Mutating a nanobody against a Streptomyces Rieske protein

The target is a Rieske domain-containing protein from Streptomyces, or possibly one domain of it: MTHPVDSAVAPSAQVPSVTLKLDDIPERTPHPVTIGRRALLLFRYGDWVYATAARCTHQGVELADGELSGSLLRCPWHGVKFDIRTGARVNQPNCRDLRTFRTEVEDDQVTVYDQAISAPKGATS

The starting binder is a nanobody of 122 residues: QVQLQESGGGSVQAGGSLTLSCAASGYTPGLTFSGWFRQAPGKENEGVAAISEILGRTTYADSVKGRFTISRDNAKDTVYLRMNSLKPEDTAIYYCASAELPPDKPSGYDYWGQGTQVTVSS

The site centres on target strand residues Y45, W48 and Y50, with loop residues D47, G70, S71 and R85 around them. The binder meets it with all three of its variable loops, CDR1, CDR2 and CDR3. Numbering runs sequentially along each chain, not by an antibody scheme. Every structure and every change in binding here is computed, with no measurement to confirm it.

Each round mutates the reference, meaning the best design so far, and is compared with it.

Round 1 makes F33P in CDR1 and I54N in CDR2, and the predicted grip on the target loosens greatly. Binder F33 rests against target W48, and binder I54 against target Y50 and R85, but the variant has no reliable pose. Trading an aromatic ring for proline and a hydrophobic side chain for an amide probably removes useful packing, though either could be responsible.

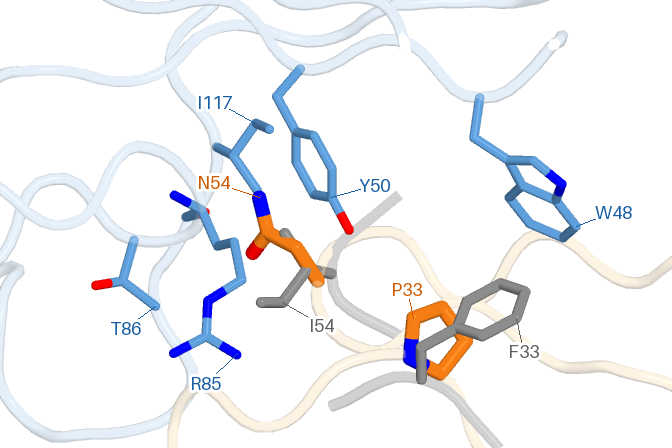
I54N and F33P, laid onto the earlier pose near target W48, Y50 and R85, with old side chains gray, new ones orange and target residues blue. Only one of the repeated predictions is pictured each time, with dashes for its possible hydrogen bonds; a bond that most other predictions lack is treated as absent in the text.

Round 2 makes S52N in CDR2, and binding is expected to increase. Serine only packs against target W48, while asparagine keeps that contact and adds a hydrogen bond to target Y50. The longer amide seems to reach a partner that serine cannot. This apparently outweighs the loss of binder L55's contact with target V49 and binder E100's hydrogen bonds to target S71. The variant becomes the reference.

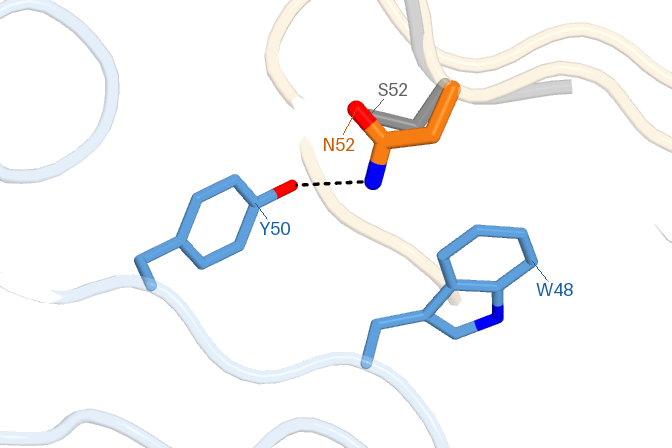
S52N beside target W48 and Y50.

Round 3 pairs Y27L in CDR1 with L101R in CDR3, and the prediction places the variant far below the reference. No dependable pose emerges. Binder Y27 has no lasting target contact, but L101 nestles among target Y45, Y50, G70, S71 and R85. A positive charge beside R85 is the likelier problem, although Y27 might support its own loop.

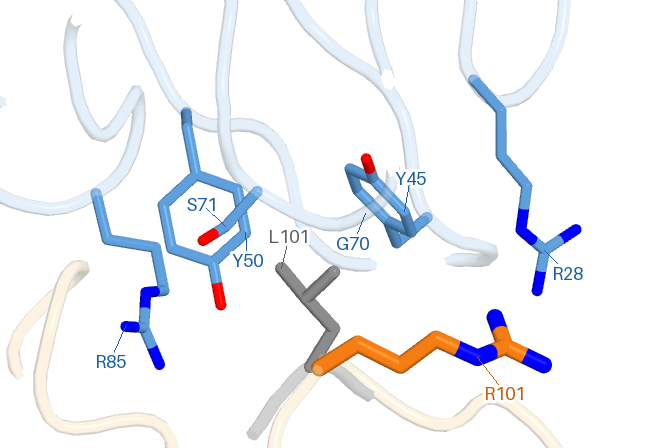
L101R, laid onto the earlier pose among target Y45, Y50, G70, S71 and R85.

Round 4 combines P29R in CDR1 with T59K in CDR2, and predicted binding improves. Proline only grazes target G122 and T124, whereas arginine lies against T124. Lysine keeps threonine's contact with target W48 and adds a salt bridge to target D47. It suits this spot, with a hydrocarbon stem for the ring and a charged tip for the acid, but the pair cannot show which mutation matters. Both enter the reference.

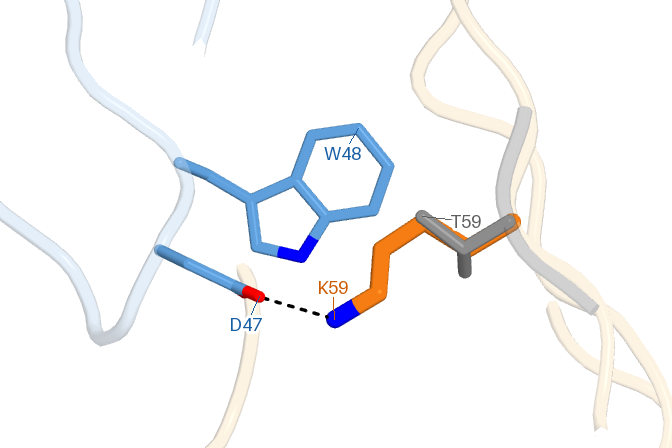
T59K beside target D47 and W48.

Round 5 makes L55K in CDR2 and E100D in CDR3, which the model estimates to diminish binding sharply. In the reference, binder L55 lies on target W48 and Y50, and binder E100 again hydrogen-bonds to target S71 while its backbone binds R85. The variant's placement is uncertain. Lysine may bring a charge into hydrophobic packing, and the shorter aspartate may fall short of S71.

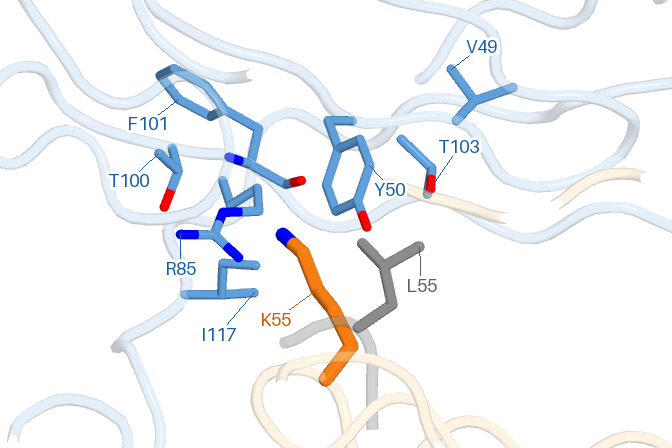
L55K, laid onto the earlier pose near target V49, Y50, R85 and I117.

Round 6 makes G30D in CDR1 and I54M in CDR2, and the variant is predicted to bind much less strongly than the reference. Binder position 30 keeps its backbone hydrogen bond to target R85, but the new acid forms no salt bridge. Methionine retains isoleucine's contacts with target R85 and P120 and reaches T86, yet leaves Y50. That lost packing, or lost glycine flexibility, may be the cost. Binder R57 gains a salt bridge to target E104 without rescuing the design.

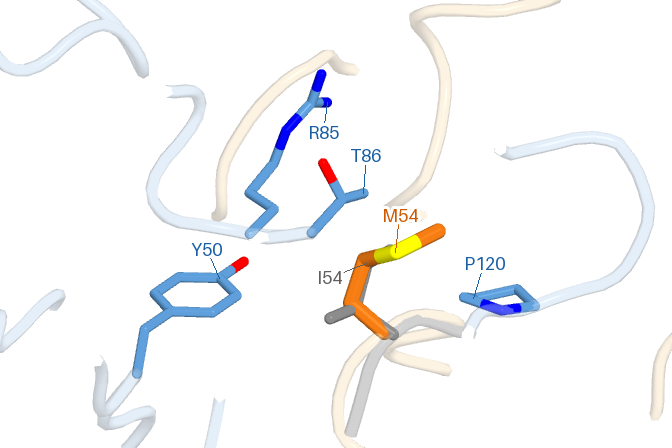
I54M near target Y50, R85, T86 and P120.

Round 7 joins T32D in CDR1 to R57I in CDR2, and the modelled grip loosens considerably. At binder position 32, a hydrogen bond to target R85 becomes a salt bridge. Isoleucine still touches target W48 but cannot make arginine's hydrogen bond to the target T103 backbone. Binder K59 trades its salt bridge with target D47 for a backbone hydrogen bond, and binder P102 loses its backbone bond to target R28. One new charge pair does not appear to repay these losses.

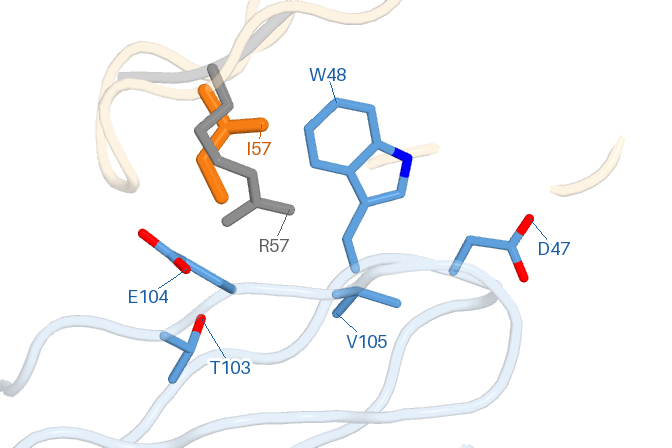
R57I near target D47, W48 and T103.

Round 8 makes A50S and N52T, both in CDR2, and binding is expected to fall steeply. Binder A50 only brushes target W48, while N52 packs on it and hydrogen-bonds to target Y50. The variant cannot be placed with confidence. Threonine, short like the original serine, may not reach Y50, though the added hydroxyl at binder position 50 could also interfere.

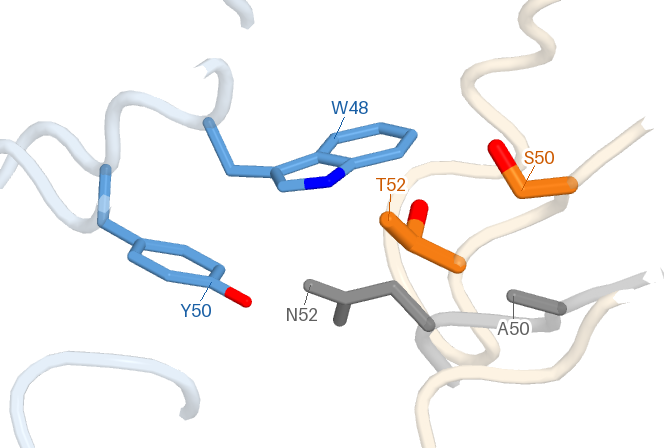
N52T and A50S beside target W48 and Y50.

Round 9 makes T32L in CDR1 and D104W in CDR3, and the variant is computed to rank well below the reference. Leucine has no hydroxyl to bond with target R85 and loses steady target contact. Tryptophan replaces a faint contact with target R28 by packing on target E27 and G46, but binder L101 leaves target Y50 and binder P102 loses its bond to R28. The bulky ring may unsettle CDR3, and binder R57's new salt bridge to target E104 does not compensate.

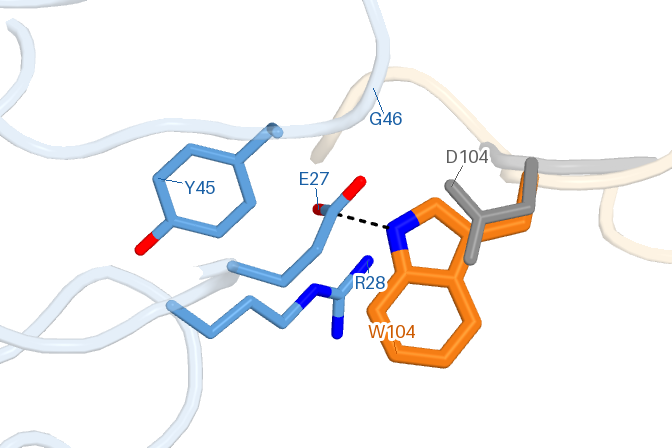
D104W near target E27, R28 and G46.

Round 10 combines N52E in CDR2 with P102R in CDR3, and predicted binding suffers badly. Glutamate still touches target W48 and hydrogen-bonds to target Y50. Arginine keeps the backbone bond to target R28 but abandons proline's packing against target Y45, W48 and Y50. The pose shifts, binder G30 loses target R85, and binder L55 moves off W48 and Y50 onto target I117. Proline's compact ring seems hard to replace in this aromatic cluster.

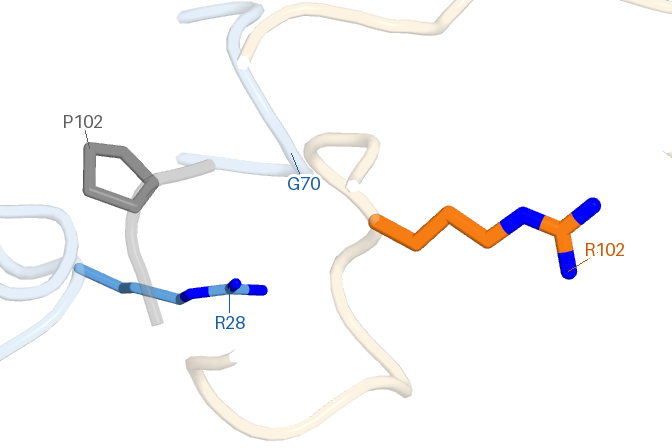
P102R near target R28 and G70, with the old binder laid onto the new pose.

Round 11 makes F33W in CDR1 and E53Y in CDR2, which the model estimates to weaken binding greatly. Binder F33 sits on target W48 and binder E53 on target P120. Both replacements are larger and might crowd the interface, but with no trustworthy pose that remains a guess.

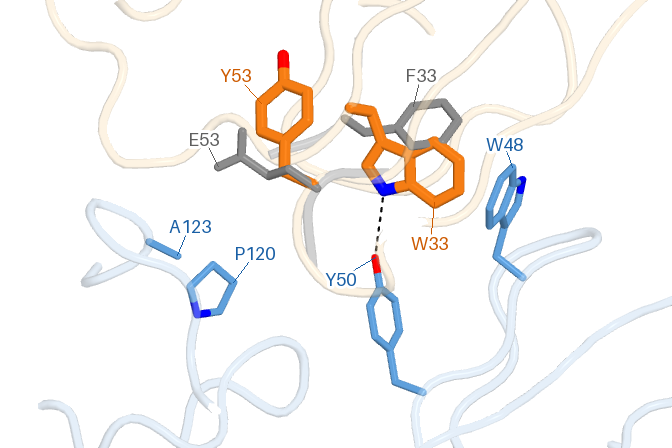
F33W and E53Y near target W48, Y50 and P120.

Round 12 makes L101F alone in CDR3, and the variant is predicted to bind far less strongly. Phenylalanine touches the same target residues as leucine, Y45, Y50, G70, S71 and R85, so its own contacts do not explain the result. Elsewhere, binder K59 loses its salt bridge to target D47 and binder P102 its bond to target R28, while binder R57 pairs with target E104. The ring may subtly change how the binder sits.

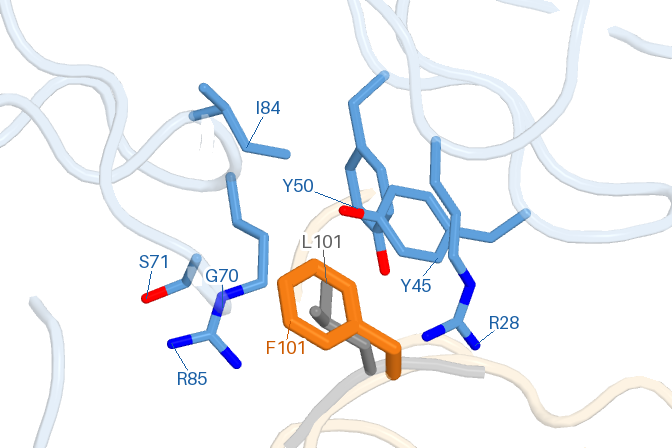
L101F among target Y45, Y50, G70, S71 and R85.

Round 13 pairs R29D in CDR1 with L101F, and the predicted grip loosens markedly. Aspartate gives up arginine's contact with target T124. The pose shifts, phenylalanine loses target Y50 and R85, and the same K59 and P102 bonds break. Since L101F does so poorly alone, this says little about R29D.

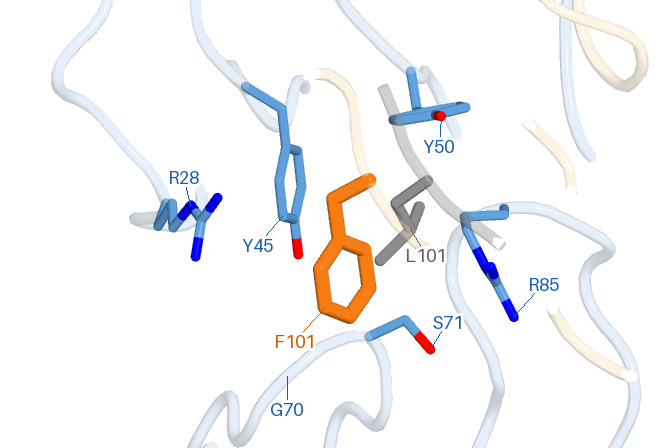
L101F near target Y45, Y50, G70, S71 and R85.

Round 14 makes A50G in CDR2 and E100D in CDR3, and binding is expected to decrease. Glycine, like alanine, hardly meets target W48. Aspartate keeps the backbone bond to target R85 but loses the hydrogen bond to target S71, plausibly because it is one carbon shorter. Glycine could also loosen the binder's own structure. The salt bridge from binder R57 to target E104 appears again.

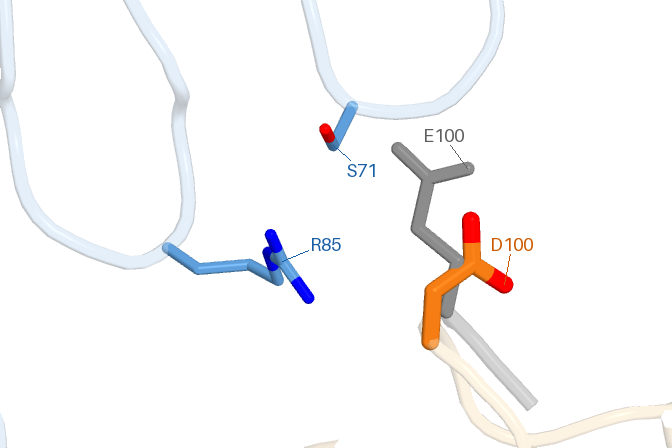
E100D beside target S71 and R85.

Round 15 makes R29Q in CDR1, and the prediction places it about level with the reference, which stays unchanged. Glutamine only skims target T124 and S125, and binder R57 slips off target W48. Arginine's charge and its packing on T124 therefore seem dispensable. This hints that T59K mattered more in round 4, without establishing it.

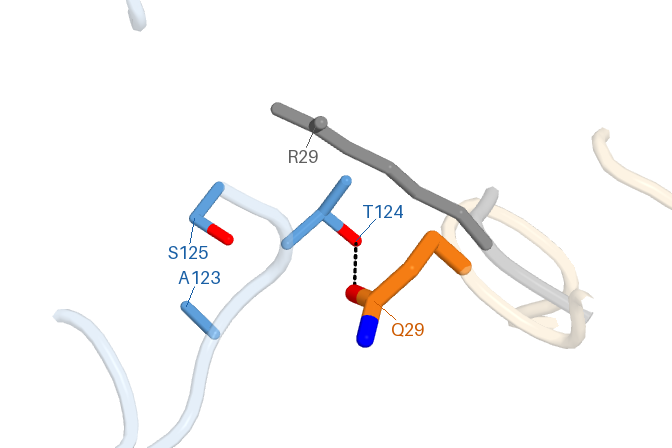
R29Q near target A123, T124 and S125.

Round 16 combines L101Y and D110K, both in CDR3, and predicted binding improves. Tyrosine keeps target Y45, G70 and S71, leaves Y50 and R85, and gains R28. Binder position 110 has no steady target contact before or after. Binder R57 forms a salt bridge with target E104, and binder K59 swaps its salt bridge to target D47 for a hydrogen bond to the target V105 backbone. Tyrosine's hydroxyl may favor a placement that phenylalanine does not, or the charge reversal may act indirectly, perhaps through the target's nearby acids. Neither mutation is isolated, and both enter the reference.

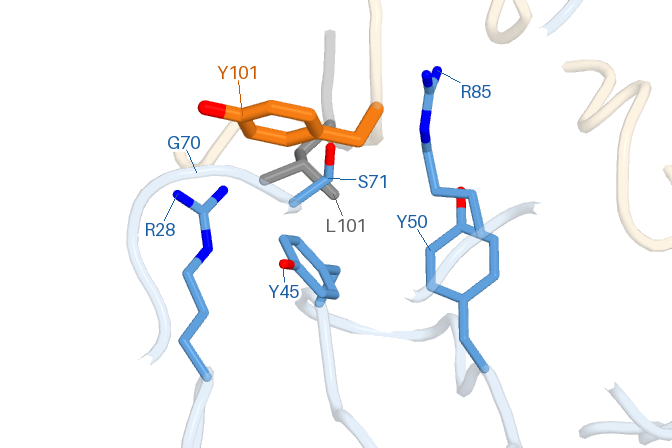
L101Y among target R28, Y45, G70 and S71.

Round 17 makes G30S in CDR1 and P103A in CDR3, which the model estimates to cut binding substantially. Serine keeps the backbone bond to target R85 but loses the one glycine now makes to the target G122 backbone. Alanine drops proline's slight contact with target R28. Binder P102 also loses its bond to R28, Y101 leaves target S71, and K59 returns from target V105 to D47. Glycine's freedom and proline's stiffness may each help shape their loops.

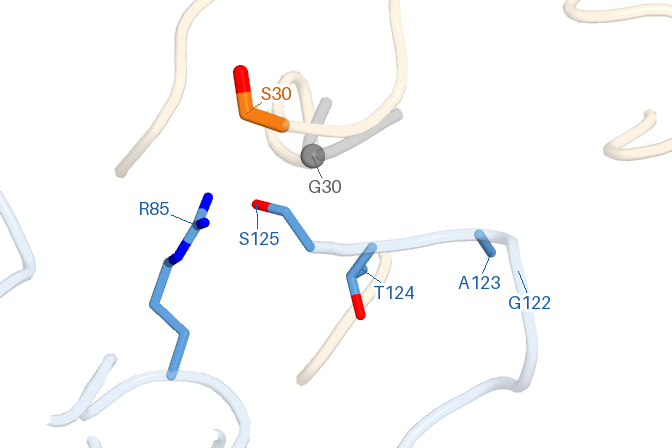
G30S near target R85 and G122.

Round 18 makes T32Y and F33W, both in CDR1, and the variant is predicted to bind much more weakly. Binder T32 hydrogen-bonds to target R85 and rests on A123, next to F33 on target W48. No convincing pose results. Two enlarged neighbours may not fit, and F33W is now common to two variants without a reliable pose, though never tested alone.

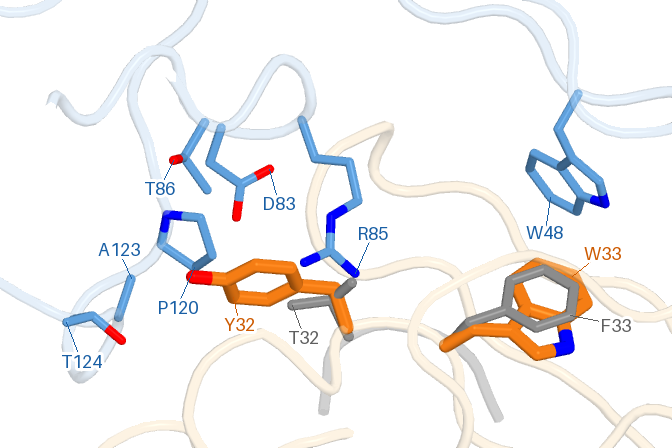
T32Y and F33W near target W48, R85 and A123.

The best design comes from round 16 and carries P29R, S52N, T59K, L101Y and D110K. Its interface is modelled with confidence, and it is predicted to bind far better than the start.

Its sequence is: QVQLQESGGGSVQAGGSLTLSCAASGYTRGLTFSGWFRQAPGKENEGVAAINEILGRTKYADSVKGRFTISRDNAKDTVYLRMNSLKPEDTAIYYCASAEYPPDKPSGYKYWGQGTQVTVSS

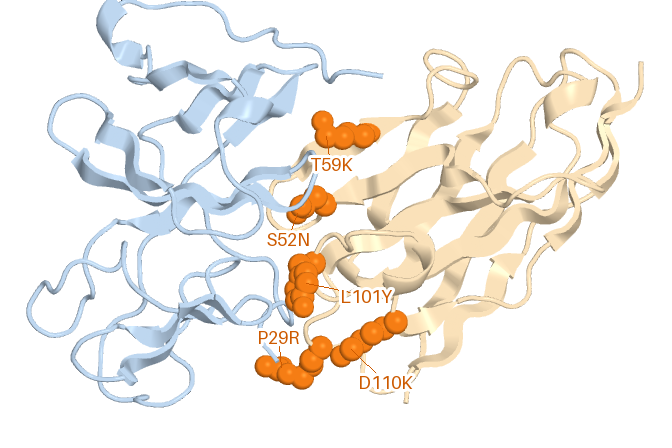
The final complex, with the target pale blue, the binder pale orange and side chains that differ from the start as orange spheres.

The predictions favor a binder that covers target Y45, W48 and Y50 with close-fitting hydrophobic side chains: F33, I54, L55 and P102. Binder position 52 favors asparagine, which packs on W48 and hydrogen-bonds to Y50, and is the only mutation to give a predicted gain alone. Binder position 101 accepts leucine, or tyrosine alongside K110, while phenylalanine does poorly.

Around that core, target R85 takes hydrogen bonds from binder T32 and the backbones of G30 and E100. Target R28 pairs with binder D104 and the P102 backbone. Long, positive side chains suit the acidic edge, where binder R57 pairs with target E104 and E106 and binder K59 lies against target D47 and W48. Binder position 29 is more forgiving, taking arginine or glutamine.

The predictions discourage charges in place of the hydrophobic core residues, bulkier side chains at binder positions 32 and 33, shortening E100, and replacing G30 or the CDR3 prolines, though these lessons come from paired mutations. They also give no reason to trade existing packing or hydrogen bonds for a salt bridge, since new ones appear in several of the designs predicted to bind far more weakly.